Designing a minibinder against 3-hydroxyacyl-ACP dehydratase

The target is 3-hydroxyacyl-ACP dehydratase from a Saprospiraceae bacterium.

Target sequence: MNTLLQGEEIQSYLPQRPPIVMVDKLWHSDEKETLSGLFISEDNLFVENGHLAEPGIMENIAQTAALRAGYFFKKRNLPVPLGFIGSFKNLEIYALPKIGSDIKTTVTLLHEVMDISVFEGGVFQGDTRIASCEIKIFVMDKTKQND

Starting binder: MVKVKGLPRISKKALKEIQDEAKKDFKNGMSKRDLIREVMREAYSKMLEDGDDDDDDDDDVIDLPELAKELKDFFESLDLSARPAFVVR

In silico complex, binder last:
Amino acid sequence: MNTLLQGEEIQSYLPQRPPIVMVDKLWHSDEKETLSGLFISEDNLFVENGHLAEPGIMENIAQTAALRAGYFFKKRNLPVPLGFIGSFKNLEIYALPKIGSDIKTTVTLLHEVMDISVFEGGVFQGDTRIASCEIKIFVMDKTKQND
Amino acid sequence: MVKVKGLPRISKKALKEIQDEAKKDFKNGMSKRDLIREVMREAYSKMLEDGDDDDDDDDDVIDLPELAKELKDFFESLDLSARPAFVVR
Repeated sequence: MNTLLQGEEIQSYLPQRPPIVMVDKLWHSDEKETLSGLFISEDNLFVENGHLAEPGIMENIAQTAALRAGYFFKKRNLPVPLGFIGSFKNLEIYALPKIGSDIKTTVTLLHEVMDISVFEGGVFQGDTRIASCEIKIFVMDKTKQND
Repeated sequence: MVKVKGLPRISKKALKEIQDEAKKDFKNGMSKRDLIREVMREAYSKMLEDGDDDDDDDDDVIDLPELAKELKDFFESLDLSARPAFVVR
């Protein structure tokens, strides 16, 4: 199975930089679903007691959403907008992945109204879901941002 | 197993304590990488732990997007370029 992006290519599609990058592969991205990957290395920022800890899971899901936007806009030669996570709720984590394993993470579009997109987030080891959440993202035009 | 119903929140007091301890450790030689790890780990973990610890002062809590902005600003104040994924703007 071939990746769309891997390794350092990821950084061209994300605002996050080492050491807080929590995705290292993009397997698939279309209008409905984005599928990221991460190998859990022992030197990962959020590895604790041989496992990727909860903050790493949270960043992995959120960075998968950011990667969706980055990939979509850059492939179309458009400026990548900054997104705003307006809610991150109903987070459930059933297991923490061990070092030496891979995870795959989906963000799946549930519906979209104006500048708001609602996604289901899911983290998997093989076919086993190890985490889930709901994410609402407000996407802002870079030329109109008020900081 | 972790279950967070609704939106996770952290008190401003807890965040300040995390930041103050991080500044002390950084002054005492903690690397930039370890600083970023410890601050984010402690803040995010605290947000996940505090479901039943309501303070009487609701004006003293912040949500995850606000936390991410506070952390980004904190890191910048120490000349670090670190951007948590929940920060937008």

Every structure and every change in binding here comes from prediction, not measurement.

1. Is L7Q/V87F predicted to outperform the starting binder, our first reference? Yes, and it becomes the reference. In the binder's N-terminal loop, L7 lies against target S87, whereas Q7 lies against target K89, perhaps a better neighbour for a polar amide. Near the C-terminus, position 87 goes from grazing target G83 to grazing F84 and I85. Either substitution could account for the gain.

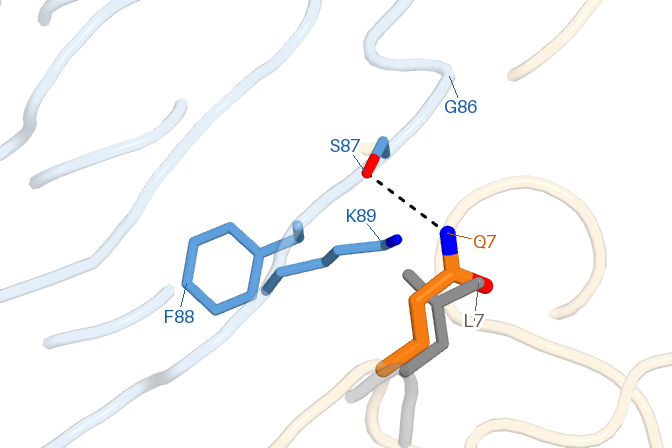
L7Q beside target G86, S87, F88 and K89, with the old side chain gray, the new one orange and target residues blue. Only one of the repeated predictions is pictured each time, with dashes for its possible hydrogen bonds; the discussion ignores those that don't recur across predictions.

2. Would ordering F86W be expected to give us a better binder? No, a worse one. In the C-terminal loop, F86 rests against a hydrophobic patch of target M58, A62, I85 and F88. Tryptophan loses I85, and binder G6 loses its hydrogen bonds to target N90. The larger ring may shift the binder's seating.

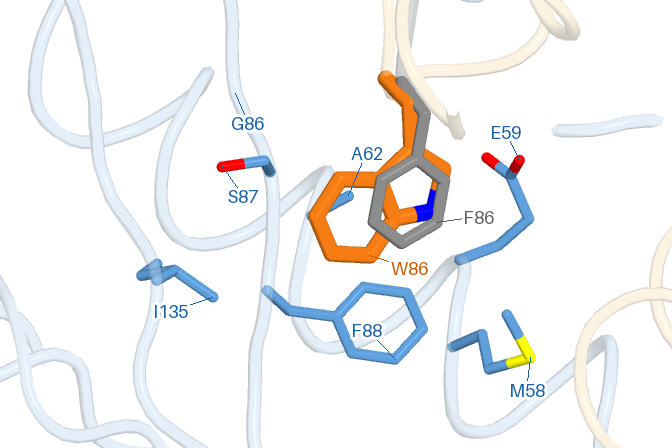
F86W among target residues including M58, E59, A62 and F88.

3. Which better describes R37L/S45A/R83S in the prediction, a stronger binder or a weaker one? A much weaker one. On helix 2, L37 keeps arginine's contact with target L45 and adds F46, while A45 gives up a faint touch on target P55. In the C-terminal loop, S83 retains the backbone hydrogen bond to target Q16. These small changes do not explain so large a drop.

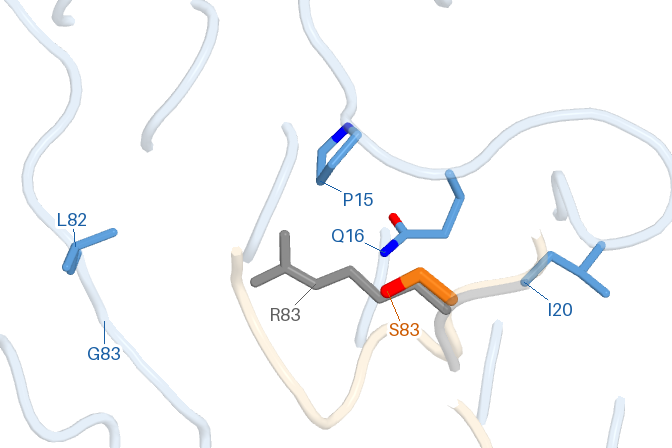
R83S near target P15, Q16, I20, L82 and G83.

4. Does G6E weaken or strengthen predicted binding? It weakens it. The backbone of binder G6 hydrogen-bonds to target N90, but glutamate loses those bonds and only brushes target K89 and N90. Glycine probably permits a backbone shape that is difficult with a side chain attached.

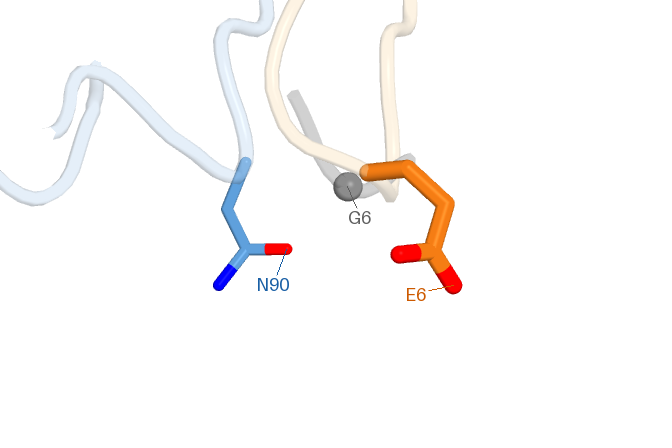
G6E beside target N90.

5. Does Q7F/P8K outperform the reference in the model? No, it falls far short. F7 trades contact with target K89 for a backbone hydrogen bond to F88, and K8 loses proline's light touch on that same target residue. The bonds to target N90 from binder G6 vanish as binder K5 pairs with it instead, suggesting that the loop has slipped along the target's strand.

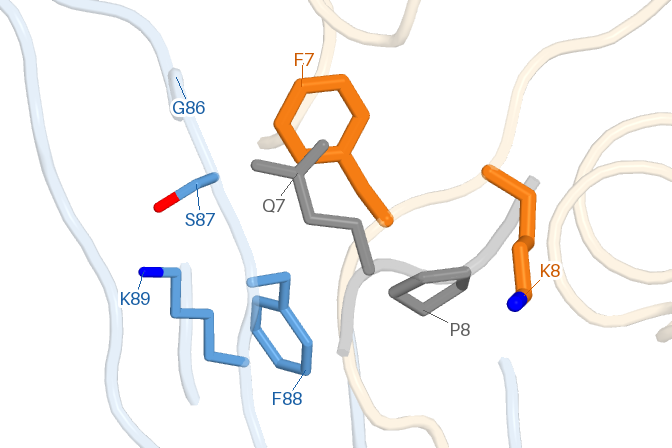
Q7F/P8K alongside target G86, S87, F88 and K89.

6. Should we expect a better binder from ordering Y44D/R83P? No, a far worse one, which the model cannot place with confidence. In the reference, Y44 on helix 2 covers target P55, M58 and E59 and hydrogen-bonds to E59. Aspartate would remove the ring and bring a negative charge toward that glutamate. Proline might also distort the loop where binder R83 bonds to target Q16, so the blame cannot be divided.

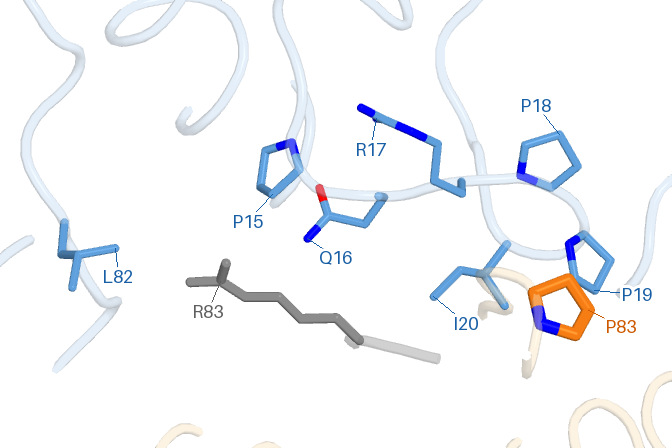
R83P near target P15, Q16, R17 and I20, with the variant laid onto the earlier design's pose.

7. Is K3R/R33K/F86R modelled as a stronger binder or a weaker one? Much weaker, with no reliable placement on the target. In the reference, binder K3 meets target E92, and binder R33 lies over target P19 and L45 while bonding to the backbone of D43. Those substitutions keep their charge, whereas F86R would put a charge on the hydrophobic patch. That makes it a plausible cause, though an unproven one.

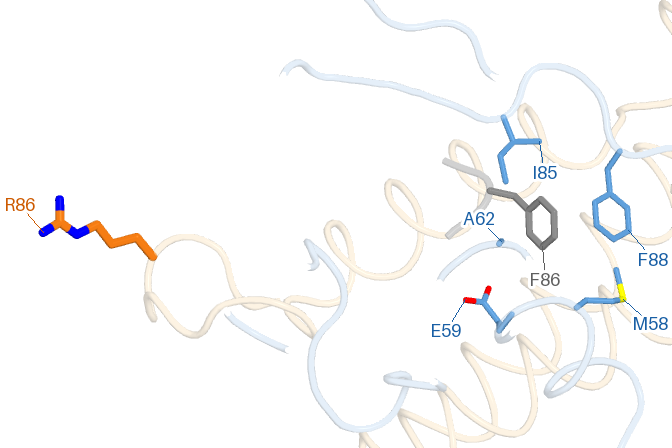
F86R near target M58, E59, A62, I85 and F88, with the variant laid onto the earlier design's pose.

8. Does P65K/F86N weaken or strengthen the computed binding? It weakens it greatly. On helix 3, position 65 moves from target G86 to F84. N86 makes a backbone hydrogen bond to target I85 but gives up the ring's hydrophobic contacts, and binder L64 leaves target M58. The new bond probably cannot repay that loss, although removing the proline may matter too.

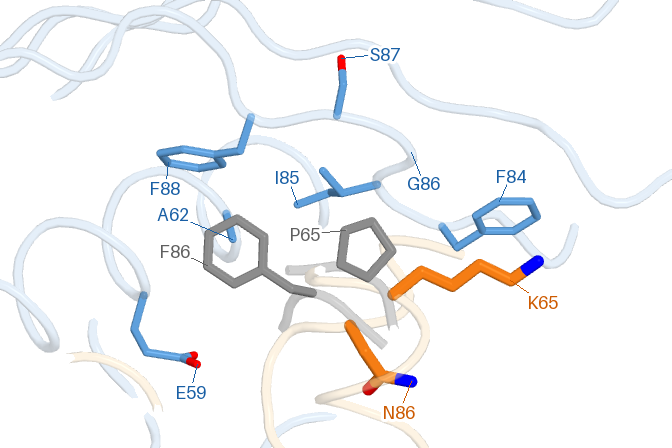
P65K/F86N among target residues including A62, F84, I85, G86 and F88.

9. Is M40L/F86I predicted to outperform the reference? No, it underperforms badly. M40 on helix 2 reaches target I20, F46 and E59, while the shorter, branched leucine keeps only F46. I86 merely skims target E59, A62 and I85, and binder L64 again leaves target M58. Contact thins at both substituted positions, so neither can be singled out.

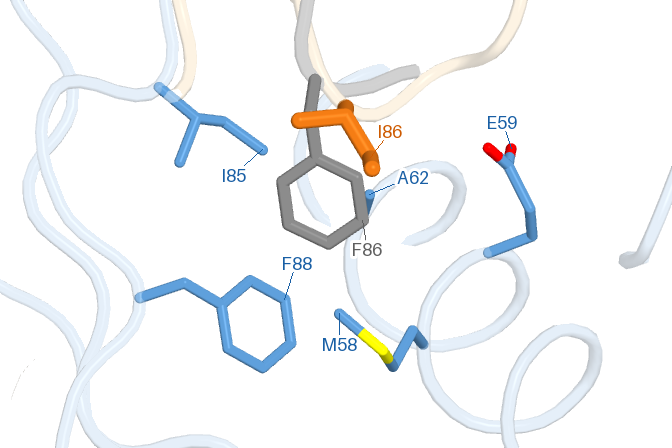
F86I near target M58, E59, A62, I85 and F88.

10. Would ordering Q7E/P8L/R89V be expected to give us a better binder? Yes, and it becomes the reference. E7 contacts target S87 and K89, whose charge complements its own. L8, with the backbone NH that proline lacks, hydrogen-bonds to target F88 and also rests against it. Where R89 had no lasting contact, V89 nestles among target A66, G83, F84, I85 and I137 and pairs with the backbone of G83. Both ends of the binder seem better anchored, though the credit cannot be apportioned.

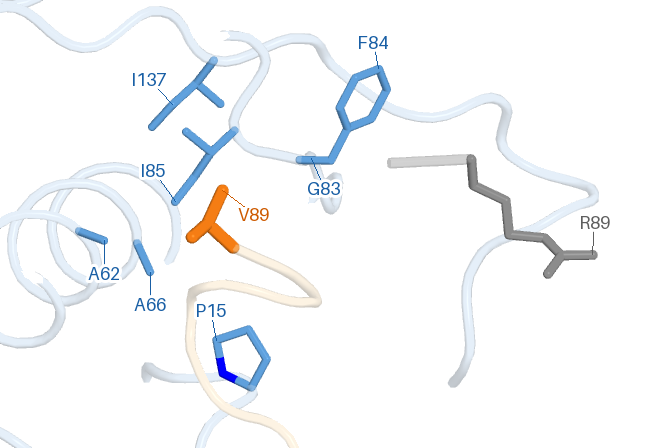
R89V among target residues including A66, G83, F84, I85 and I137, with the earlier binder laid onto the new pose.

11. Which does the prediction make P84K, a stronger binder or a weaker one? A far weaker one. Binder P84 sits against target I20, while lysine finds no stable partner. Its neighbours suffer too: R83 loses its bond to target Q16, and A85 loses target E59 and A62. Proline's rigidity probably holds this stretch of loop in place.

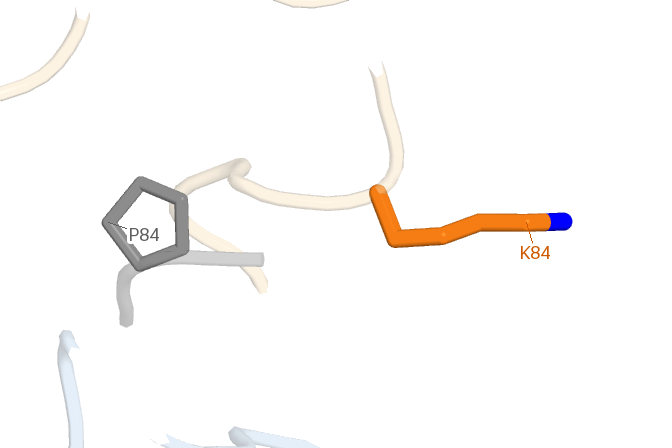
P84K, with the earlier binder laid onto the new pose and no target residue close enough to be drawn.

12. Does E7K/L8A weaken or strengthen modelled binding? It weakens it sharply. K7 still touches target S87 and K89, but now sets positive charge beside positive charge. A8 keeps the backbone bond to target F88 without leucine's side-chain contact. Repulsion, lost hydrophobic contact or both could be responsible.

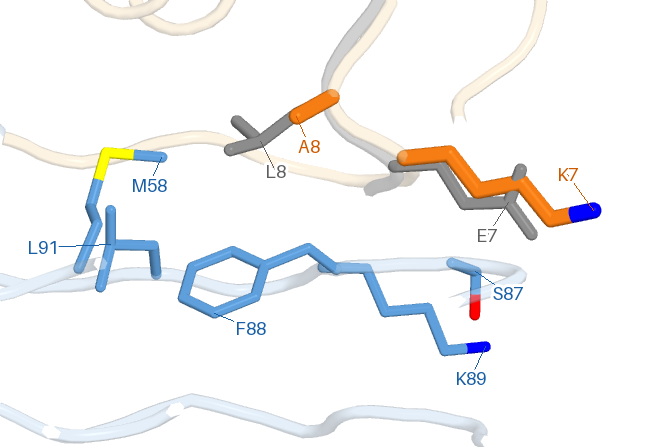
E7K/L8A near target M58, S87, F88, K89 and L91.

13. Is V4L expected to outperform the reference? No, it underperforms. In the N-terminal loop, leucine preserves the backbone bond to target L91 and even adds side-chain contact with it, but binder V2 loses target E54. The contacts give no clear explanation; perhaps valine's β-branching better suits an extended backbone.

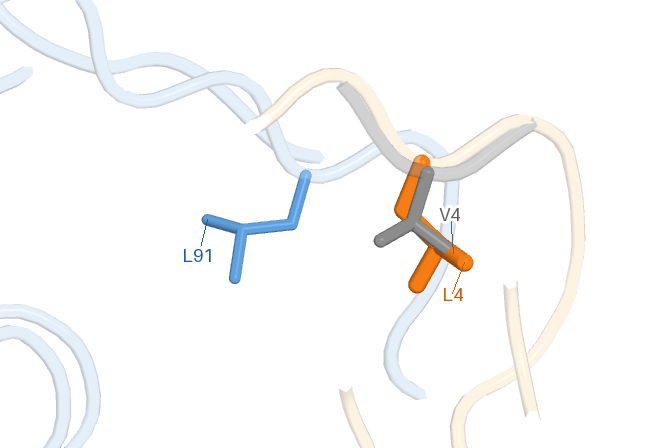
V4L beside target L91.

14. Would ordering G6Y/E7K/V89S get us a better binder, by prediction? No, a much worse one. Y6 leans on target L91 in place of glycine's bonds to N90, K7 loses target S87 and K89, and binder V2 parts from target E54 and I93. The small, polar S89 leaves valine's hydrophobic site and only grazes target L82. Both ends appear to loosen together.

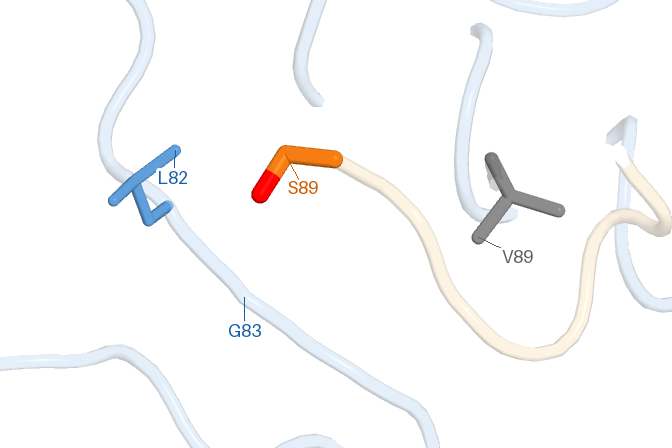
V89S near target L82 and G83, with the earlier binder laid onto the new pose.

15. Is R33A computed to be a stronger binder or a weaker one? A weaker one. From helix 2, arginine lies across target P19 and L45 and hydrogen-bonds to the backbone of D43. Alanine retains only a faint touch on L45, so the long side chain and its polar tip appear to be useful.

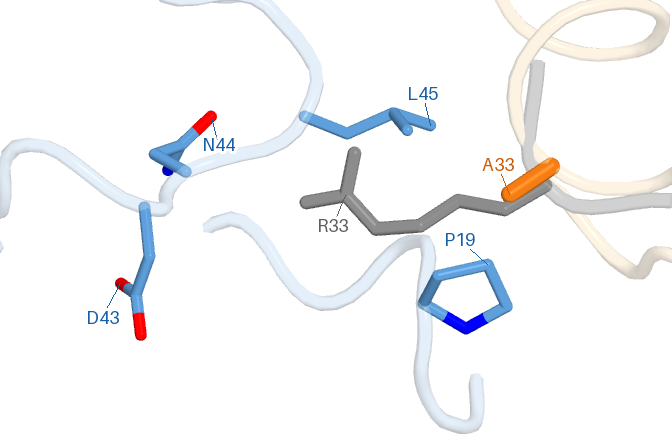
R33A near target P19, D43, N44 and L45.

16. Does L8Y/R33G weaken or strengthen predicted binding? It weakens it greatly. Y8 still meets target F88 but loses the backbone bond, and binder G6 loses its bonds to target N90. G33 gives up all of arginine's contacts and may destabilize its helix. The drop exceeds that of R33A, but the tyrosine or the glycine could explain the difference.

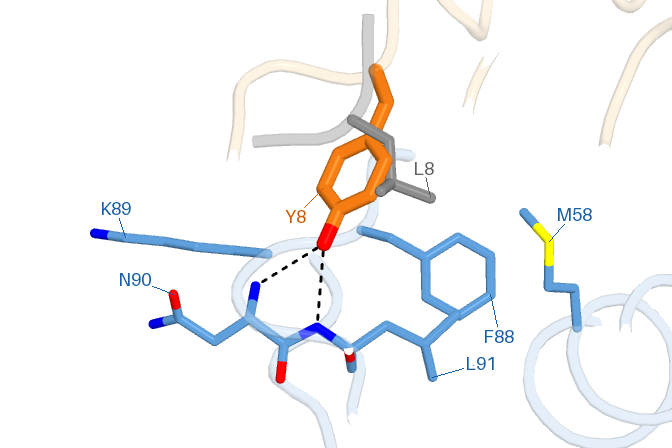
L8Y near target M58, F88, K89, N90 and L91.

17. Is F86I by itself predicted to outperform the reference? Yes, and it is carried forward. In this reference, F86 no longer lies on the hydrophobic patch; it holds target E59 through a backbone hydrogen bond, which isoleucine preserves. No new contact explains the gain, though a β-branched residue may suit the loop now that binder V89 anchors it. Variant 9 had both M40L and a different background, so either could account for its opposite result.

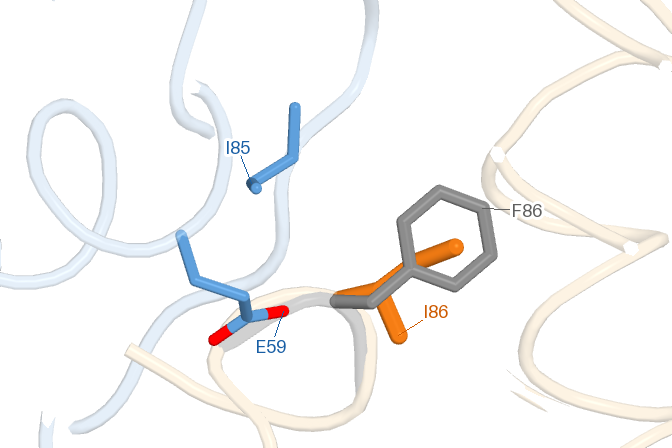
F86I beside target E59 and I85.

18. Would ordering D73A/A85S be expected to give us a better binder? No, a worse one. Position 73 on helix 3 makes no sustained target contact with either residue. S85 keeps the backbone bond to target E59 and adds hydrogen bonds to Q16 and E59, but loses alanine's contact with target A62. Burying a hydroxyl may cost more than its bonds return, or D73A may affect the binder's own fold.

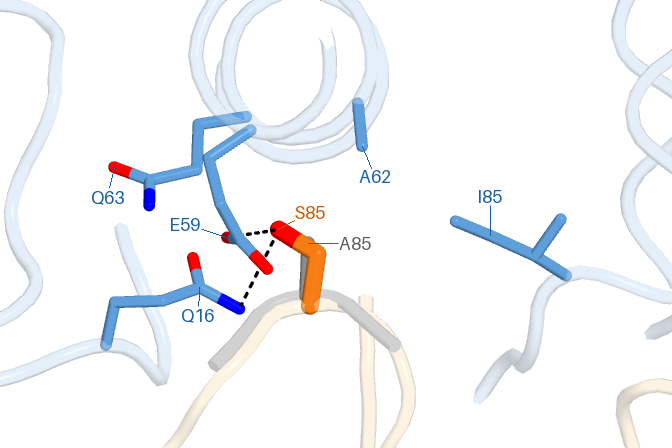
A85S among target Q16, E59, A62, Q63 and I85.

The best design is variant 17, which differs from the start by L7E/P8L/F86I/V87F/R89V. It is predicted to bind far better than the starting binder, and its interface is modelled with confidence.

Final binder: MVKVKGELRISKKALKEIQDEAKKDFKNGMSKRDLIREVMREAYSKMLEDGDDDDDDDDDVIDLPELAKELKDFFESLDLSARPAIFVV

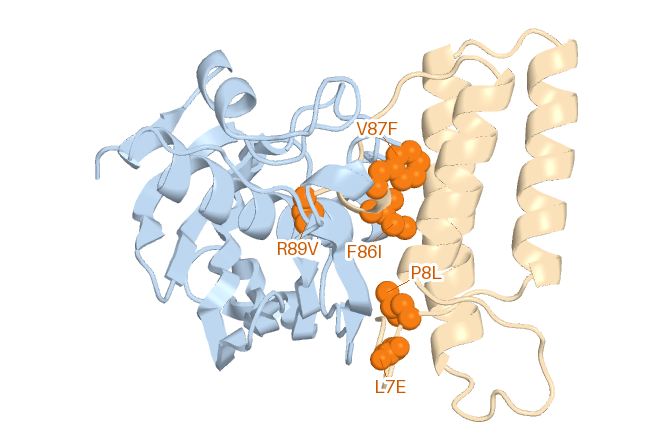
The final complex, with the target pale blue, the binder pale orange and the side chains that differ from the start as orange spheres.

What does this target want from a binder? The predictions favor an extended N-terminal segment that pairs its backbone with target F88, N90, L91 and I93. That segment does best with valine at binder position 4, glycine at 6, glutamate at 7 beside target K89, and leucine at 8 against target F88. On helix 2, they favor keeping the long R33 for target D43 and L45, M40 against target F46, and the aromatic, hydrogen-bonding Y44 over target P55, M58 and E59. Of these helix positions, only 33 was tested alone.

At the C-terminus, the predictions favor a rigid P84 against target I20, a small A85 against target A62, and a hydrophobic V89 in the site around target A66, F84, I85 and I137, with isoleucine at 86 once that valine is present. They disfavor replacing G6 or P84 and adding bulk at 4 or 86. With less certainty, because other substitutions came along, they also disfavor lysine at 7 and polar side chains at 85, 86 or 89. An extra contact or hydrogen bond does not by itself improve the prediction, particularly when backbone pairing elsewhere is lost.